# Designing a nanobody against a probable Fe(2+)-trafficking protein

The target was a probable Fe(2+)-trafficking protein from Myxococcota.

Target sequence, possibly a single domain: MARNVTCIKLGREAEGLEKPPFKGDLGQRVFDNVSKDAWRMWLEHSKMLINEYRLDLTSEQGQRIWMTELEKYFWGDGSELPPEFQPKG

Starting nanobody, numbered sequentially along the chain: QVQLQESGGGLVAAGGSLRLSCAASGNTSSIFITGWYRQAPGKERELVASITNDGGTNYADSVKGRFTISRDNAKNTVYLAMASLKPEDTAVYYCAAILLLPSDDADDDDMFSNYWGQGTQVTVSS

Predicted complex (target, then binder):
Amino acid sequence: MARNVTCIKLGREAEGLEKPPFKGDLGQRVFDNVSKDAWRMWLEHSKMLINEYRLDLTSEQGQRIWMTELEKYFWGDGSELPPEFQPKG
Amino acid sequence: QVQLQESGGGLVAAGGSLRLSCAASGNTSSIFITGWYRQAPGKERELVASITNDGGTNYADSVKGRFTISRDNAKNTVYLAMASLKPEDTAVYYCAAILLLPSDDADDDDMFSNYWGQGTQVTVSS
């Protein structure tokens, strides 16, 4: 019935999404590698980011930031922390 | 699809209060964020307040402490309570719902589907 994926965030087999969450390579990558539960975890995390950064998701800039943070959340790419914070925070 | 209907606008004296309502119908379980926006004549539309589907809120600096966004899940309605209104709050207020939809049918939206209400006029007199 439900499809399973080897979820990159959970590190185990878990129920996957029914469809890619959006168009493009990143959306397909999420569909292939991220479970429903991990996706829900990202959505919860992203709400904290929206509130902290005051993102307007109707705007191109707001959507771009959200997508960048999504990629960092699952694959850790594109960290932009200032050098003095990167080692320990 | 989501349809949004705003109500509650009108004319109010400075220092007064209004409560705007945004009733949603259709695929409301997929709404990720609902926001209130406003546009005064000759100005760009701006985000006033937003509420996520888990209740987290965000406000423009110009309305903090005066406006409150809230949601009634049973009625699928988001409210904007506006207090201590000023003439500069005069604008058409729009409700927008932002959905995360699976991509295979999203012809006009790459990541998000945005649905807008028709707008409701708020006029604050001096």

Every structure and outcome here was predicted by computer, and none was measured.

## 1. Asp54 to Lys

Asp54 to Lys, in the binder's CDR2, lowered predicted binding relative to the starting design, which remained the incumbent. The aspartate had formed a salt bridge with target Lys47, despite lying near target Glu44. The variant could not be reliably placed on the target, perhaps because the two lysines repelled each other.

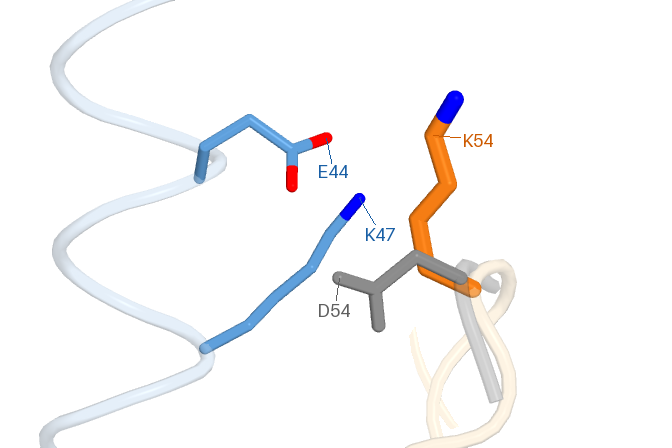
Asp54 to Lys near target Glu44 and Lys47, with the old side chain gray, the new one orange and target residues blue. Here and below, any dashes link polar atoms that lie close in one sampled model; some don't hold up in repeat predictions, and the text doesn't count them.

## 2. Thr52 to Ser

Thr52 to Ser, also in CDR2, left the binder about as potent in prediction as the incumbent, and was not kept. Both residues rested against target Lys47, suggesting that the threonine's methyl group was dispensable here.

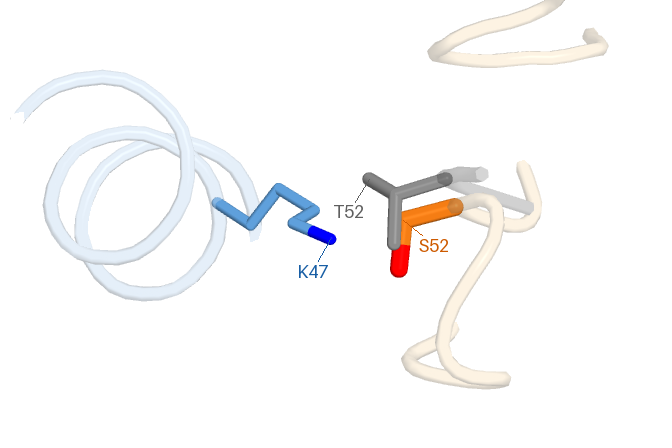
Thr52 to Ser beside target Lys47.

## 3. Phe32 to His

The computed effect of Phe32 to His, in CDR1, was a reduction in binding. Phenylalanine had nestled among target Leu43, Lys47, Ile50, Leu57 and Trp66, whereas histidine gave no dependable model of the complex. A smaller, polar ring probably suited this greasy patch poorly.

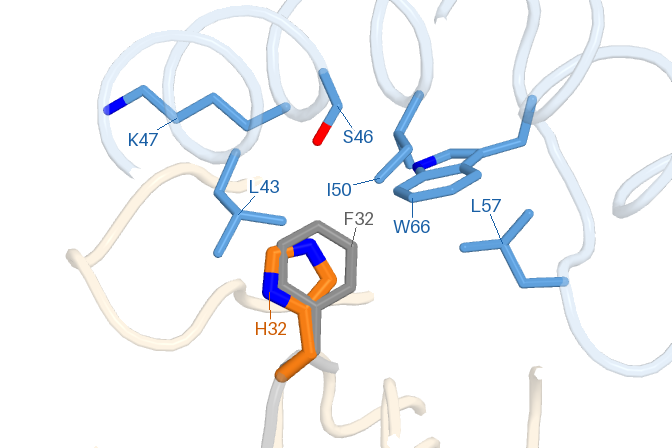
Phe32 to His amid target Leu43, Lys47, Ile50, Leu57 and Trp66.

## 4. Gly56 to Thr

Gly56 to Thr, in CDR2, came out equivalent to the incumbent in the prediction and was set aside. Glycine had grazed target Asn51 and threonine grazed Lys47, so neither seemed to contribute much.

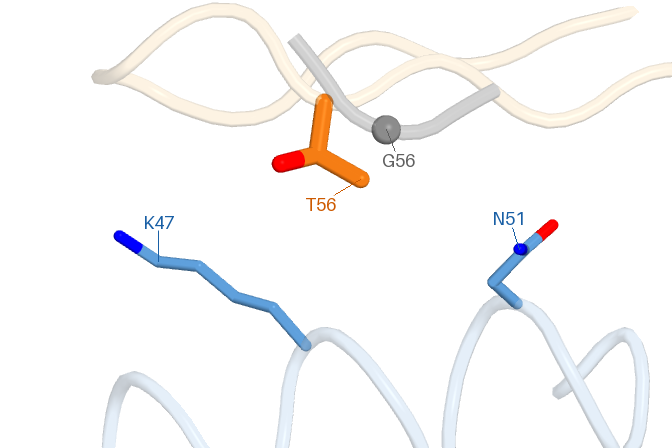
Gly56 to Thr near target Lys47 and Asn51.

## 5. Asn58 to Gln, Tyr59 to Phe, Met111 to Gln

Asn58 to Gln and Tyr59 to Phe in CDR2, with Met111 to Gln in CDR3, left predicted binding flat. Gln58 traded contact with target Arg54 for Ile50, Asn51 and a hydrogen bond to the Leu55 backbone. Position 59 only skimmed Arg54 either way. Gln111 retained methionine's contacts with target Phe22 and Met67 and hydrogen-bonded to the Lys23 backbone. Burying polar groups has a cost, which may have offset the new bonds. The incumbent stayed.

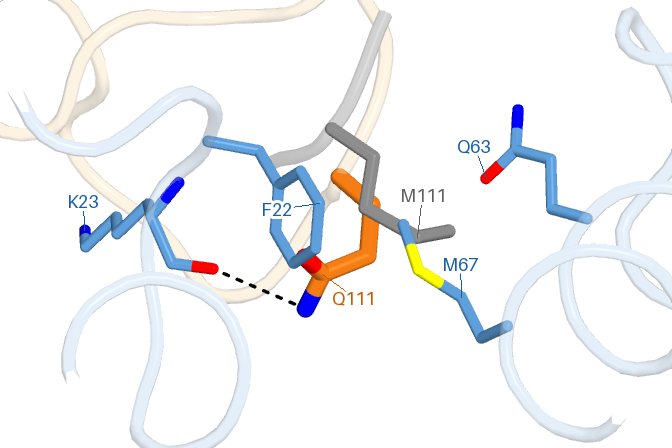
Met111 to Gln among target Phe22, Lys23, Gln63 and Met67.

## 6. Phe32 to Leu, Asn58 to Tyr

Phe32 to Leu with Asn58 to Tyr made the binder less potent in prediction than the incumbent. No trustworthy arrangement emerged to replace the old contacts in the hydrophobic patch and at target Arg54. Leucine may have underfilled the patch, or tyrosine may have been too bulky, but the trial could not separate the two.

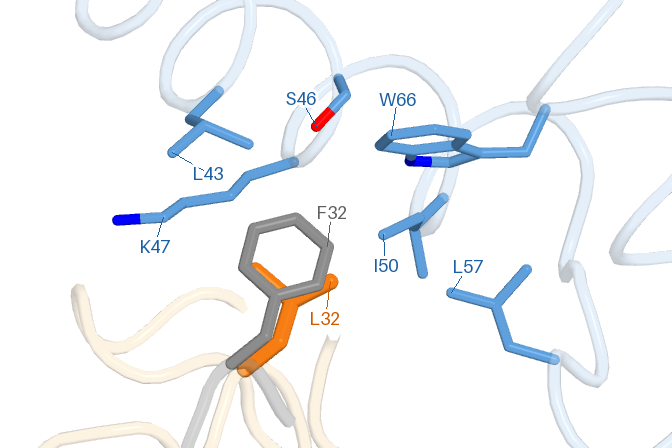
Phe32 to Leu amid target Leu43, Lys47, Ile50, Leu57 and Trp66.

## 7. Ile33 to Thr

The modelled effect of Ile33 to Thr, in CDR1, was a large improvement in binding, and the variant became the incumbent. Isoleucine had pressed against target Ile50, which threonine only brushed. Meanwhile, binder Thr52 gained contact with Ile50, and both Thr52 and Asn58 hydrogen-bonded to target Asn51, although Asp54 lost its salt bridge. The smaller side chain plausibly let CDR2 settle more snugly against the target helix.

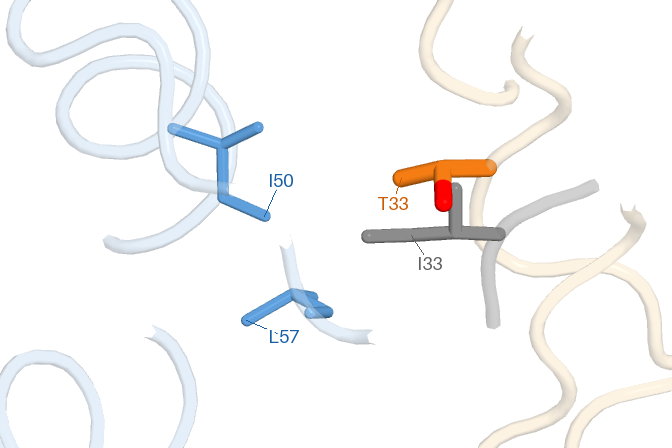
Ile33 to Thr near target Ile50 and Leu57.

## 8. Asp109 to Gly, Asn114 to Ala

Asp109 to Gly with Asn114 to Ala, both in CDR3, was predicted to bind better than the incumbent and replaced it. Position 109 lost its faint touch on target Lys23, position 114 loosened against target Thr58, and binder Leu100 lost contact with target Trp66. These contacts did not explain the gain, and neither substitution was tested alone.

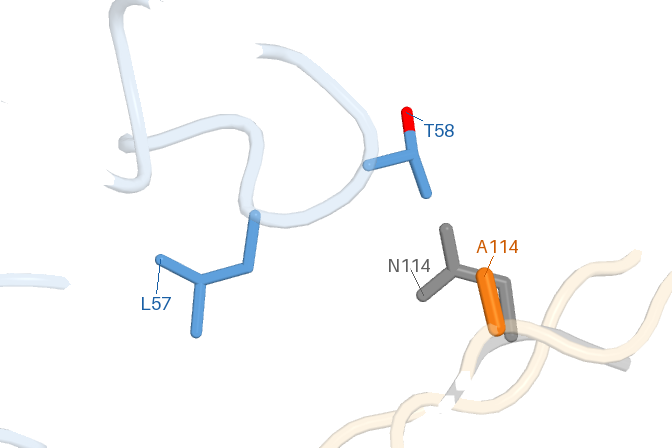
Asn114 to Ala near target Leu57 and Thr58.

## 9. Asp54 to His

Asp54 to His sent predicted binding sharply down against the incumbent. Aspartate had lain against target Lys47, near Glu44. Histidine hydrogen-bonded to Lys47, but binder Thr52 lost its contacts with target Ile50 and Asn51. As with lysine, a larger side chain may have been hard to accommodate here.

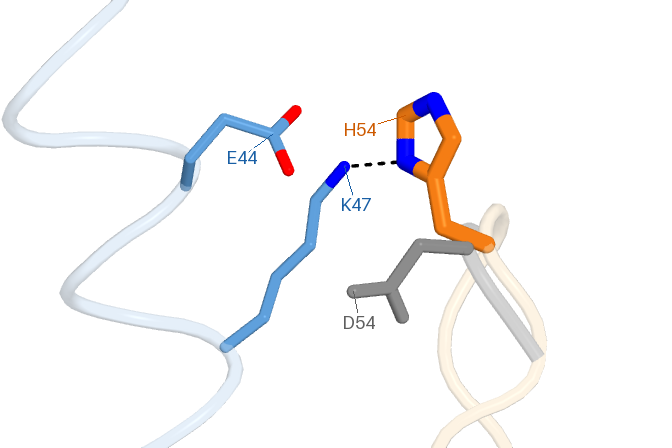
Asp54 to His near target Glu44 and Lys47.

## 10. Asp54 to Gly

Asp54 to Gly left modelled potency about equal to the incumbent's, and was not adopted. Glycine hardly reached target Lys47, and binder Asp104 lost its salt bridge with target Lys19. Thr52 lost the same contacts as in the histidine variant, so that loss alone could not explain the histidine result. Position 54 apparently needed to stay small more than it needed a negative charge.

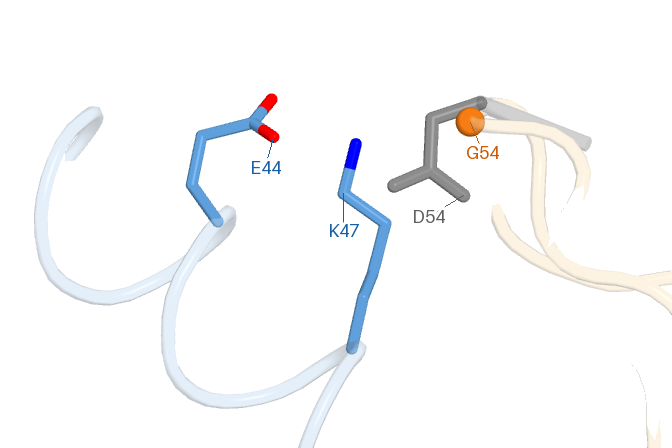
Asp54 to Gly near target Glu44 and Lys47.

## 11. Asp107 to Asn

The computed effect of Asp107 to Asn, in CDR3, was neutral, and the incumbent stayed. Aspartate had been marginally in touch with target Lys23, and asparagine made no consistent contact. The charge seemed to matter little.

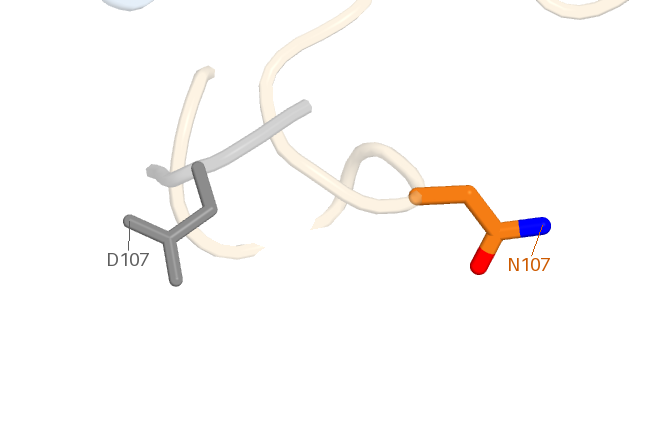
Asp107 to Asn, with the old binder laid onto the new pose and no target residue close enough to draw.

## 12. Ile98 to Val, Asp110 to Leu, Met111 to Pro

Ile98 to Val, Asp110 to Leu and Met111 to Pro, all in CDR3, together did better than the incumbent in prediction and were carried forward. Val98 kept target Leu57 but released Thr58, which binder Ala114 now met firmly. Where aspartate had only grazed target Gln63, Leu110 lay against Glu60, Gln63 and Arg64. Pro111 kept methionine's contacts with target Phe22, Trp66 and Met67, exchanging Trp39 for Gln63. Binder Phe112 also gained a backbone hydrogen bond to Gln63.

Leucine may have covered the nonpolar stems of those helix side chains while proline stiffened the loop, but the credit belonged to the set.

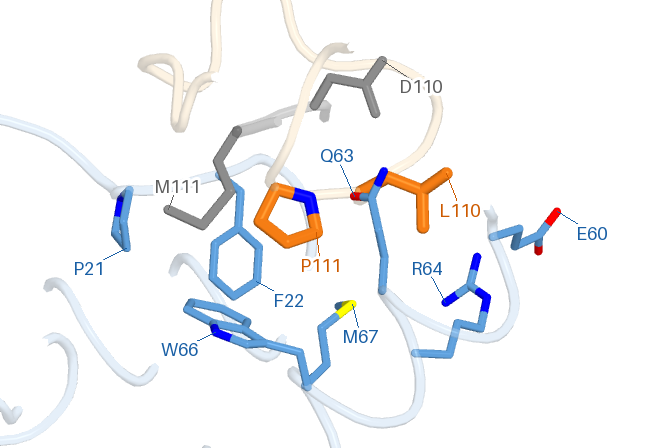
Asp110 to Leu and Met111 to Pro among target Phe22, Glu60, Gln63, Arg64, Trp66 and Met67.

## 13. Asn58 to Gly, Pro111 to Gly, Phe112 to Leu

Asn58 to Gly, Pro111 to Gly and Phe112 to Leu drove predicted binding far below the incumbent's. Gly58 lost the hydrogen bond to target Asn51 and the contact with Arg54. Gly111 gave up proline's packing and merely skimmed target Pro21 and Phe22. Leu112 kept target Gln63 and Trp66 but lost Leu57 and the backbone hydrogen bond. Binder Leu110 also came away from the helix. Lost packing and a floppier loop were likely causes, though no single substitution could be blamed.

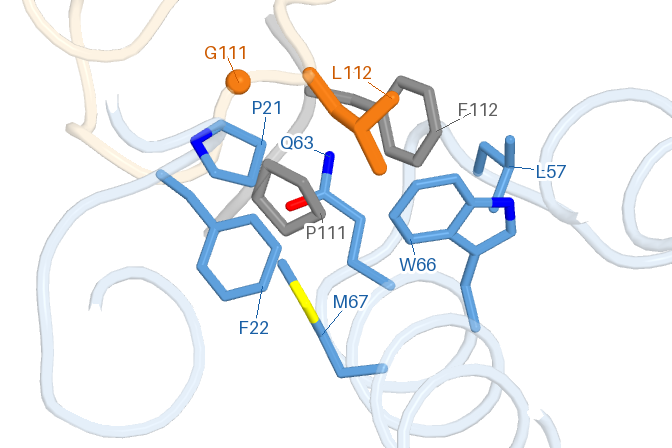
Pro111 to Gly and Phe112 to Leu near target Phe22, Leu57, Gln63, Trp66 and Met67.

## 14. Pro102 to Thr

Pro102 to Thr, in CDR3, left the binder roughly as potent as the incumbent in the model, and was dropped. Proline had lightly touched target Lys19, Pro20 and Pro21, while threonine leaned on Lys19. Binder Thr33 and Asp104 gained contacts but Phe32 lost target Leu57, so the shifts may have cancelled.

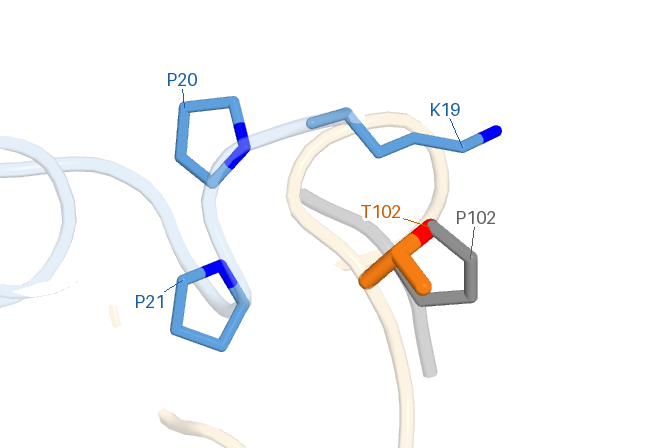
Pro102 to Thr beside target Lys19, Pro20 and Pro21.

## 15. Ser103 to Ala

The predicted effect of Ser103 to Ala, in CDR3, was neutral, so it was not retained. Alanine kept serine's contacts with target Phe22 and Lys23 and added packing and a backbone-to-backbone hydrogen bond with Pro20, while binder Phe32 again lost target Leu57. The serine hydroxyl appeared unnecessary.

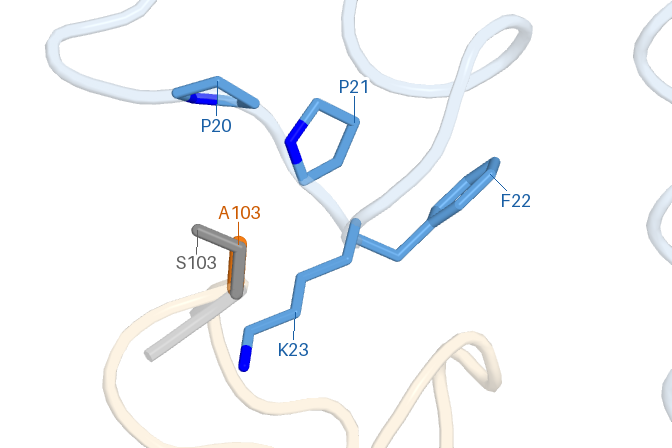
Ser103 to Ala beside target Pro20, Phe22 and Lys23.

## 16. Thr52 to Gly

Thr52 to Gly came out worse than the incumbent in the prediction and was discarded. Threonine had touched target Lys47 and Ile50 and hydrogen-bonded to Asn51, whereas glycine held no steady contact. Binder Tyr59 also lost its backbone hydrogen bond to target Arg54. Since serine had been tolerated in the starting design, a small side chain here probably helped seat CDR2.

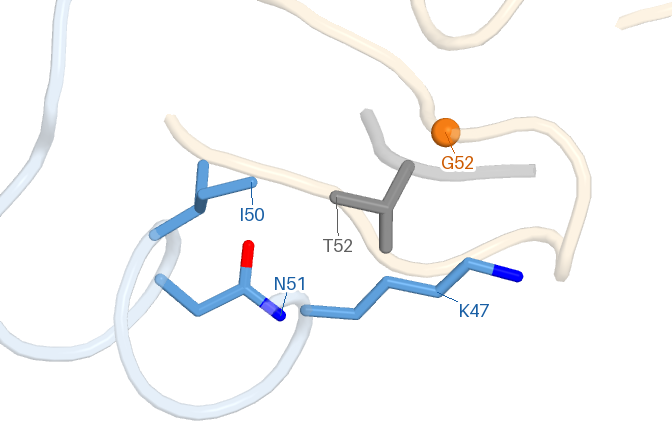
Thr52 to Gly near target Lys47, Ile50 and Asn51.

## The best design and what the target wants

The best design came from trial 12 and was predicted to bind far better than the start, with a confidently modelled interface. It carried Ile33 to Thr, Ile98 to Val, Asp109 to Gly, Asp110 to Leu, Met111 to Pro and Asn114 to Ala.

Final sequence: QVQLQESGGGLVAAGGSLRLSCAASGNTSSIFTTGWYRQAPGKERELVASITNDGGTNYADSVKGRFTISRDNAKNTVYLAMASLKPEDTAVYYCAAVLLLPSDDADDGLPFSAYWGQGTQVTVSS

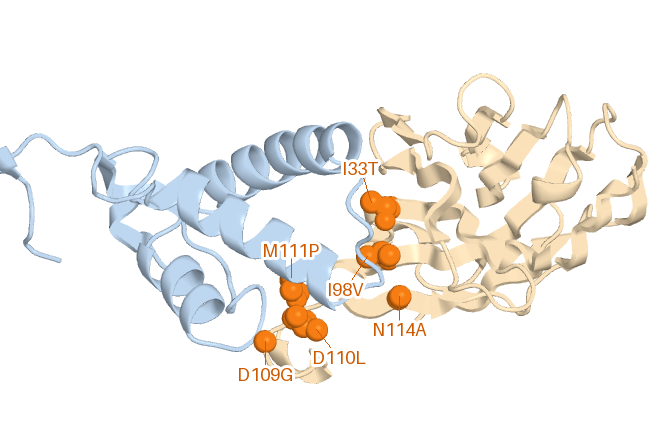
The final complex, with the target pale blue, the binder pale orange and side chains that differ from the start as orange spheres.

The predictions favored a hydrophobic center, with binder Phe32 against target Leu43, Ile50 and Leu57. As a group, they favored nonpolar Leu110, Pro111 and Phe112 in CDR3, covering target Phe22 and the helix from Glu60 to Met67. Around target Ile50 and Asn51, they favored compact polar residues, with threonine at binder position 33 and hydrogen-bonding side chains at 52 and 58. Framework Tyr37 and Asp61 paired with target Asp56 and Arg54, respectively, but were never varied.

Binder positions 56, 102, 103 and 107 tolerated the modest changes tried. The predictions argued against replacing Phe32, putting a large or positive residue at 54, removing the side chain at 52, or trimming 58, 111 and 112 together.